Target, arsenate reductase: MSTLTLLHNPHCPTSVHALDALQHAGHEVTVRKYLLVAERLSEAEVRSLAERLQGDPPDALIRRDKKYKELGLDADGLDIDAVVAILVEHPALLQRPILDDGTAVMIGRPRTRAAEWAQTGRVS

Starting binder, an 82-residue minibinder: MNIKDIIIIGQEKIDDRYDKYIDKFVKNGNDTTLETLDDIVTTAFTTAKTIAKTNGDDDDAIKELIKLYDEAISKYIKILLA

The predicted pose of the binder on its target:
């Protein structure tokens, strides 16, 4: 099975489901708990995620919760520079889970995406 | 109510509380506290999965799961509000 990185939040049931599905299928998963200071994404890392994202536009990396509305931002149509700036300053706004196989990046939502990847071994 | 529903509800209750308070802990950058919160939720889920795997929907398993999540949520809230 291939090795992949899961950008993971243990408190998110969808993120937990993804990890569980990948491990049960026998994948070697590197878990990155990106909310820890020690594991925060750098500007370059967020940019790389946005550039390699498959199946969604780059601004899908941003959660649309109460905190985003408090920033007064319109989520739709943000360019990569804006996405990077927001997520570096507000790591909790990163949508999760994120599957990264070293080449392609995928948001593991809906849950069936991660489950299908676990069975097929393909991000896209 | 069955075992699967209890696990779903318990995990969602933990996530709701986390999501409400997480910004203050992310801003403060205390990885020790963040890891403790992670461990509480992960331990609860892992234990719940083991209970579910070992039992059907019997009353003792249901009571054990309810107690598990009540205790996890209580511990969790103490840390969030401390």
């Amino acid at each position: 099975m291939s090795t992949l990185t899961l950008l993971h939040n243990p408190h998110c049931p969808t993120s937990v489901h993804a990890l569980d599905a990948l491990q049960h299928a026998g994948h070697e998963v590197t878990v990155r708990k990106y909310l820890l200071v020690a594991e925060r994404l750098s500007e370059a890392e967020v940019r790389s995620l946005a550039e390699r994202l498959q199946g969604d536009p780059p601004d899908a990396l941003i959660r649309r919760d109460k905190k985003y509305k408090e920033l007064g931002l319109d989520a739709d149509g943000l360019d990569i520079d804006a996405v990077v700036a927001i997520l570096v300053e507000h790591p909790a706004l990163l949508q999760r889970p994120i599957l990264d196989d070293g080449t392609a990046v995928m948001i593991g939502r809906p849950r069936t995406r991660a489950a299908e990847w676990a069975q097929t071994g393909r991000v896209s | 109510m069955n075992i699967k529903d209890i696990i779903i509800i318990g995990q969602e209750k933990i996530d709701d509380r986390y999501d409400k308070y997480i910004d203050k802990f992310v801003k403060n950058g205390n990885d020790t506290t963040l890891e403790t919160l992670d461990d509480i939720v992960t331990t609860a889920f892992t234990t719940a999965k083991t209970i579910a795997k070992t039992n059907g929907d019997d009353d003792d398993a249901i009571k054990e799961l309810i107690k598990l999540y009540d205790e996890a949520i209580s511990k969790y809230i103490k840390i969030l509000l401390a």

The site is mostly target loops, including P10, H11, L35 and L36, bordered by charged residues such as D20, K33, R63 and K67. The binder meets it mainly with helices 1 and 2. All structures and binding effects here are computed, and none has been tested experimentally. Each step modifies the current lead, initially the starting binder, and is compared with it.

If D38->G is made, the binder is predicted to bind much worse. The helix 2 aspartate rests against target P10, hydrogen-bonds to H11 and forms a salt bridge with K33. Glycine offers none of this and tends to destabilize helices, which may be why the model cannot place the variant reliably.

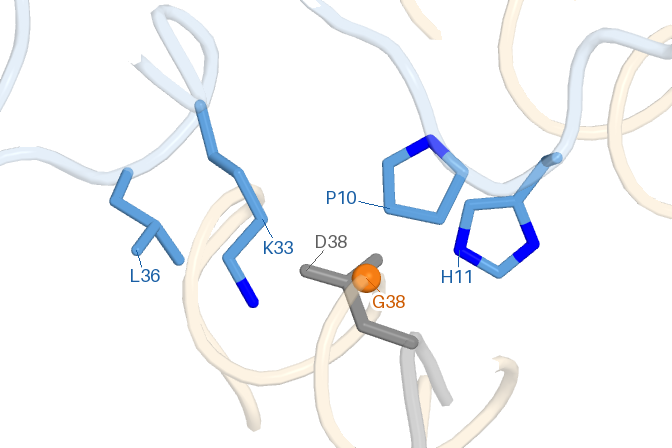
D38->G overlaid on the earlier pose near target P10, H11 and K33, with the old side chain gray, the new residue orange and target residues blue. In every panel, a dashed line is a polar contact in that particular model; the description keeps to bonds found in a majority of the models.

The predicted verdict on L34->V + E35->Y is much weaker binding. On helix 2, valine still touches target L36, but tyrosine gives up the glutamate's salt bridge to K33 and only grazes K33 and L36. The lost charge pair is a plausible cause, though the replacements are not separated.

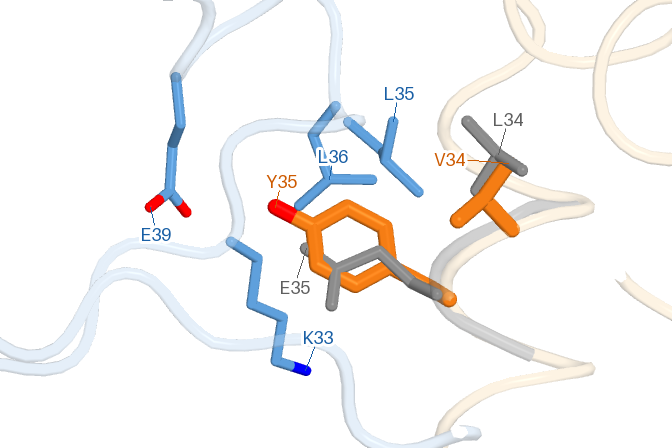
L34->V + E35->Y beside target K33 and L36.

Y18->T + D19->T leaves the modelled hold far looser. In helix 1, Y18 lies against target H11 and D19 pairs with target R63. Threonine supplies neither ring nor charge, and no dependable pose emerges. Either loss could be responsible.

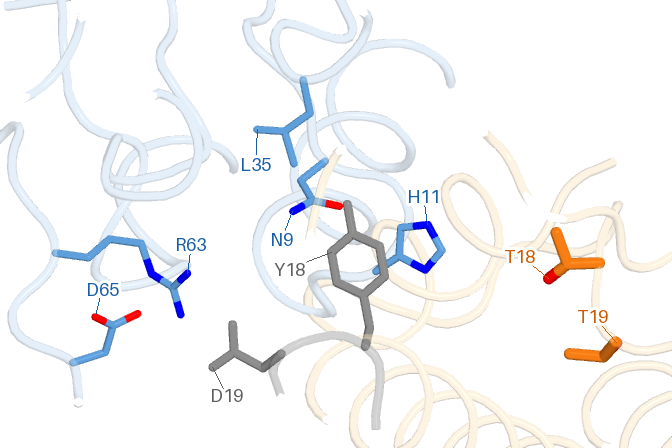
Y18->T + D19->T overlaid on the earlier pose near target H11 and R63.

With D23->L, the binder is expected to bind much worse. This helix 1 aspartate sits against target K67, and with leucine the binder's placement becomes uncertain. An acid presumably suits the neighboring lysine better than a hydrocarbon does.

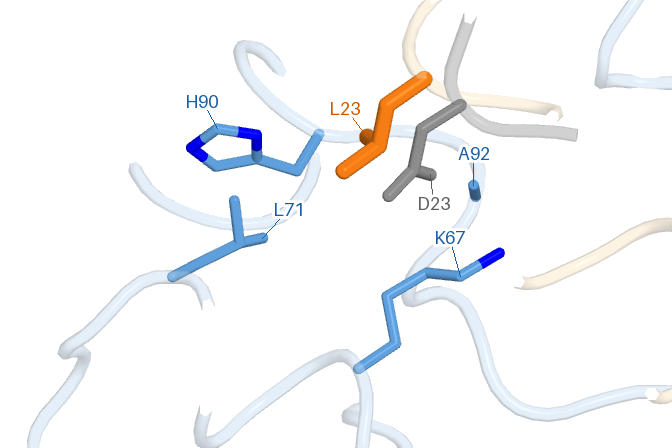
D23->L near target K67 and A92.

For Y18->F, the computed verdict is improved binding. The ring keeps target H11 and now also touches L35, while binder D15 gains a salt bridge to target R96. Removing the hydroxyl probably suits the nonpolar leucine. This becomes the current lead.

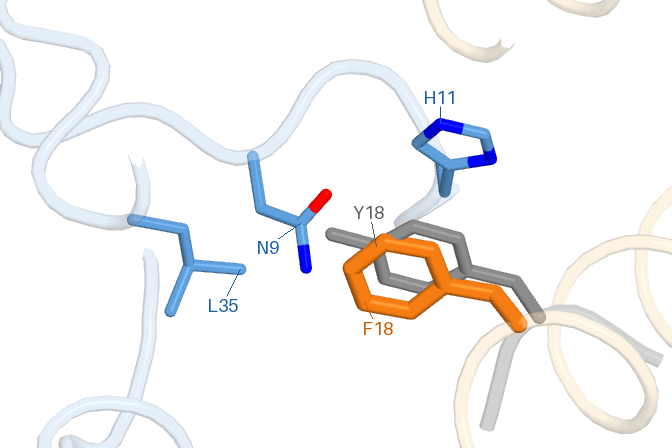
Y18->F with target N9, H11 and L35.

I8->E + D15->E tightens the predicted hold. Both are in helix 1, where position 8 has no stable target contact before or after. E15 keeps target P13 and the R96 salt bridge and adds C12, while binder I22 picks up target L35. The longer acid may fit better, but its effect is not isolated. Both replacements carry forward.

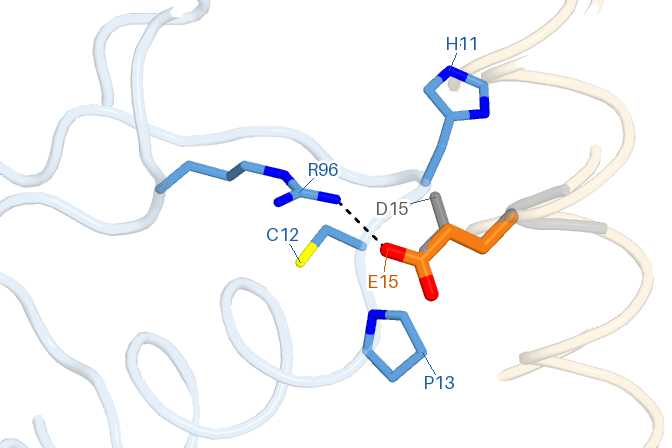
D15->E among target C12, P13 and R96.

If K49->I is made, modelled binding is much worse. The helix 2 lysine forms a salt bridge with target D20, which isoleucine cannot do, and the pose becomes unreliable. That charge pair looks like an anchor.

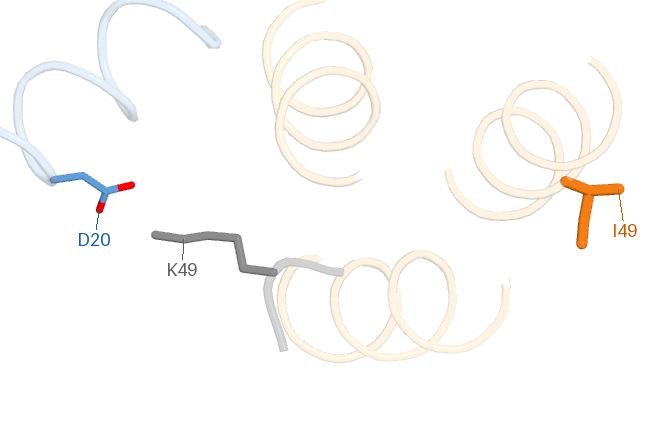
K49->I overlaid on the earlier pose beside target D20.

The prediction for Q11->E + F45->I is weaker binding. Binder position 11 still touches target P13, and position 45, on helix 2, still touches V16. The contacts do not explain the decline, though a new charge beside proline or the loss of a broad ring could contribute.

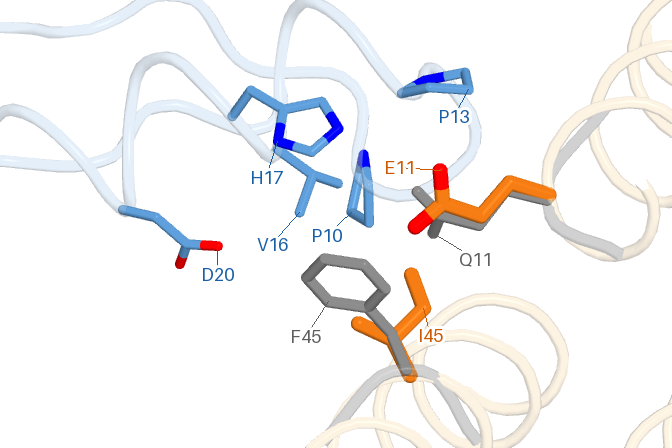
Q11->E + F45->I facing target P13 and V16.

L37->V loosens the computed hold. The helix 2 leucine only brushes target H11, whereas valine makes firmer contact, so contacts do not account for the result. Valine's lower helix propensity is one possibility.

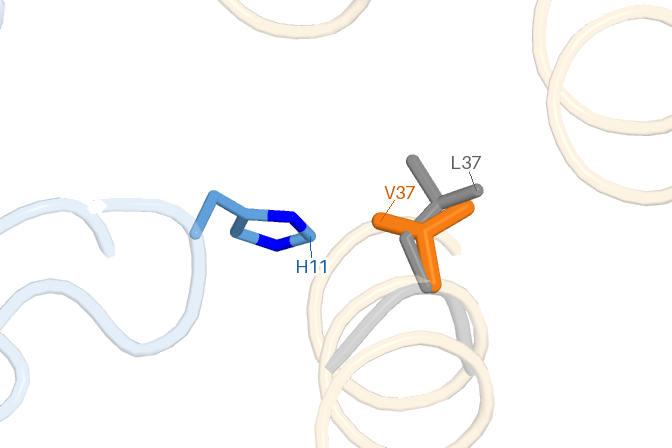
L37->V next to target H11.

Make I22->V + K27->E, and the binder is predicted to bind much worse. In helix 1, the shorter valine scarcely reaches target L35 or A92, and position 27 has no lasting contact either way. Binder F18 also loses target L35, binder V41 loses target P10, and the bridge from binder K49 to target D20 disappears. This suggests a wider shift of the interface.

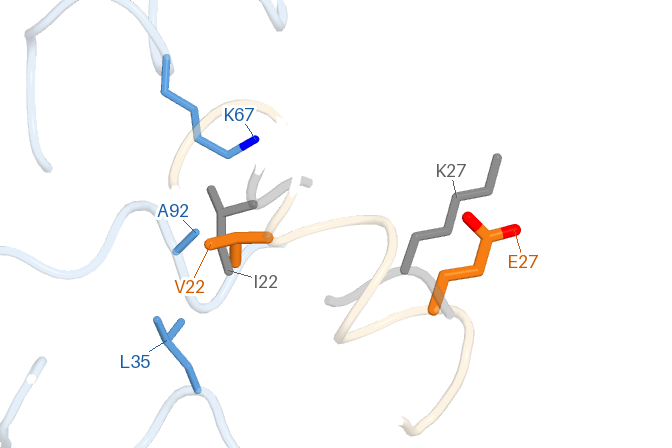
I22->V + K27->E near target L35, K67 and A92.

The modelled verdict on Q11->M + I22->F + F45->Y is improved binding. M11 covers target V16 as well as P13, and F22 spans target L35 and A92. Y45 keeps target V16 and adds a hydrogen bond to D20. Binder E8 now hydrogen-bonds to target H17 and pairs with R111, although binder V26 loses target P91. Fuller nonpolar coverage and new polar links probably both help, but no single replacement can take the credit. All three enter the current lead.

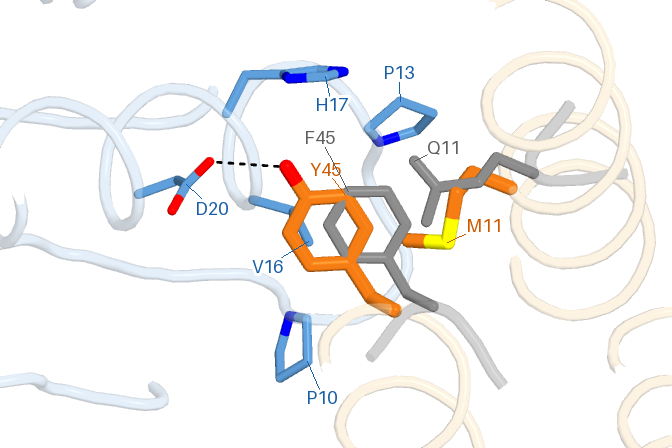
Q11->M and F45->Y with target P13, V16, H17 and D20.

M11->E + Y45->I + K49->I leaves the expected hold far looser. Together they remove the methionine covering target P13 and V16, plus the tyrosine and lysine that bond to target D20. The model finds no trustworthy placement.

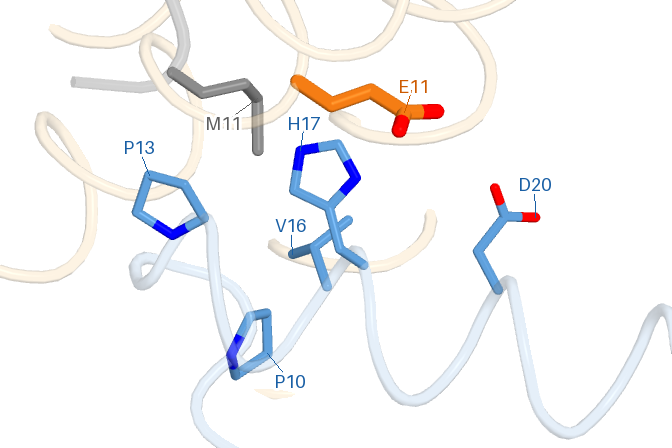
M11->E overlaid on the earlier pose near target P13, V16 and H17.

If L37->M + K49->R is made, predicted binding is worse. Methionine, like leucine, only skims target H11, and arginine preserves the bridge to target D20. Binder F22, however, trades target L35 for K67. That shift may matter, but it cannot be assigned to either replacement.

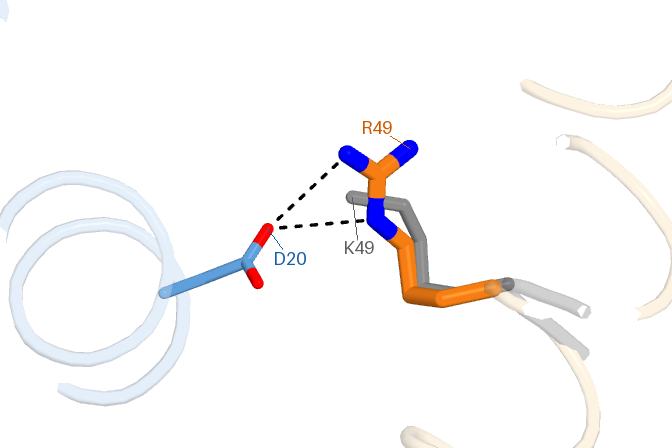
K49->R beside target D20.

For M11->E alone, the computed verdict is much weaker binding. Glutamate keeps target P13 and hydrogen-bonds to H17, but loses V16. Binder E8 loses its links to target H17 and R111, and binder Y45 touches target H17 but no longer hydrogen-bonds to D20. The new acid seems to disrupt its neighbors' bonds while covering less nonpolar surface.

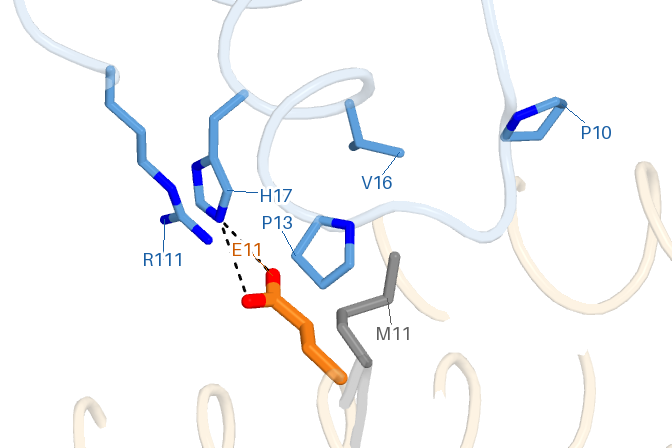
M11->E among target P13, V16, H17 and R111.

I9->K + Y45->I makes the modelled hold far looser. Position 9, in helix 1, has no regular target contact in either form. Isoleucine at 45 loses the tyrosine's contact with target V16 and D20, the more visible explanation, although an indirect effect of the lysine is possible.

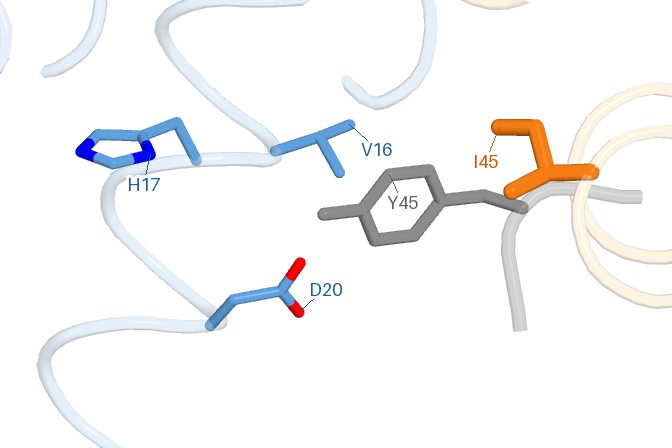
Y45->I facing target V16, H17 and D20.

With M1->Q + F22->V + Y45->I, the binder is expected to bind worse. Position 1, at the binder's terminus, makes no sustained contact. V22 hardly reaches target L35 and A92, and I45 keeps target V16 but loses D20. Binder V26 gains target L35 and P91, which may partly offset the loss of the rings.

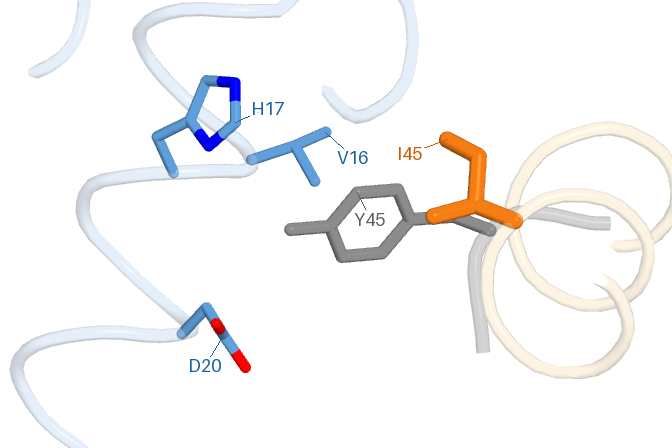
Y45->I with target V16, H17 and D20.

The predicted verdict on K49->I, now in the lead carrying Y45, is again much weaker binding. The bridging lysine is gone and the pose is unreliable. The tyrosine's hydrogen bond to target D20 apparently cannot stand in for the salt bridge.

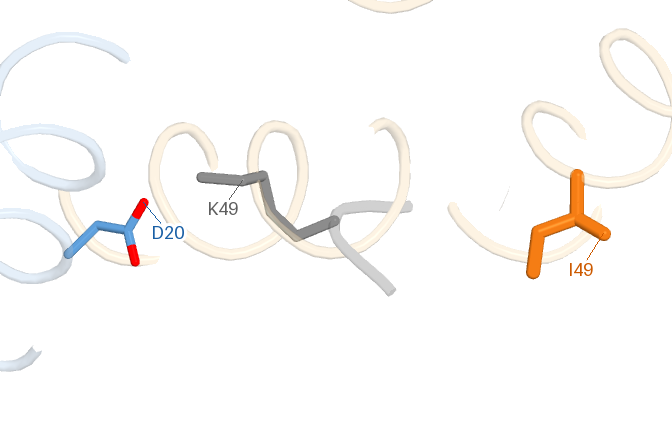
K49->I laid onto the earlier pose next to target D20.

The best design overall is the current lead, carrying I8->E + Q11->M + D15->E + Y18->F + I22->F + F45->Y. It is predicted to bind far better than the starting binder, with a confidently modelled interface.

Final binder: MNIKDIIEIGMEKIEDRFDKYFDKFVKNGNDTTLETLDDIVTTAYTTAKTIAKTNGDDDDAIKELIKLYDEAISKYIKILLA

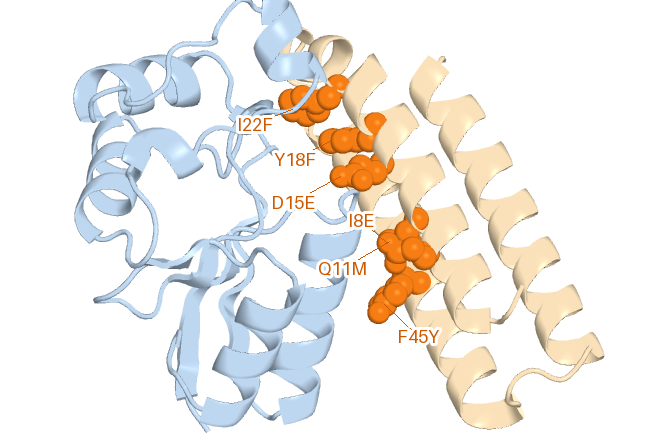
The final complex, with the target pale blue, the binder pale orange and side chains that differ from the start as orange spheres.

For this target, the predictions favor nonpolar contacts framed by matched charges. Single replacements give the clearest evidence: the binder wants aspartate at 38 for target H11 and K33, aspartate at 23 for K67, lysine at 49 for D20, phenylalanine at 18 for H11 and L35, and methionine at 11 for P13 and V16.

Combined replacements suggest phenylalanine at 22 for target L35 and A92, and tyrosine at 45 for V16 and D20. They also support acids at 8, 15 and 19, facing target R111, R96 and R63 respectively, and keeping binder L34 and E35 against target L36. Binder D31, which hydrogen-bonds to the backbone of target V37 and A38, and binder Y76, which bonds to target H11, contribute contacts but are never varied.

The predictions argue against removing the charges at binder positions 23, 38 and 49 or putting glutamate at 11. They also disfavor valine at 37 and, less directly, valine at 22 and isoleucine at 45.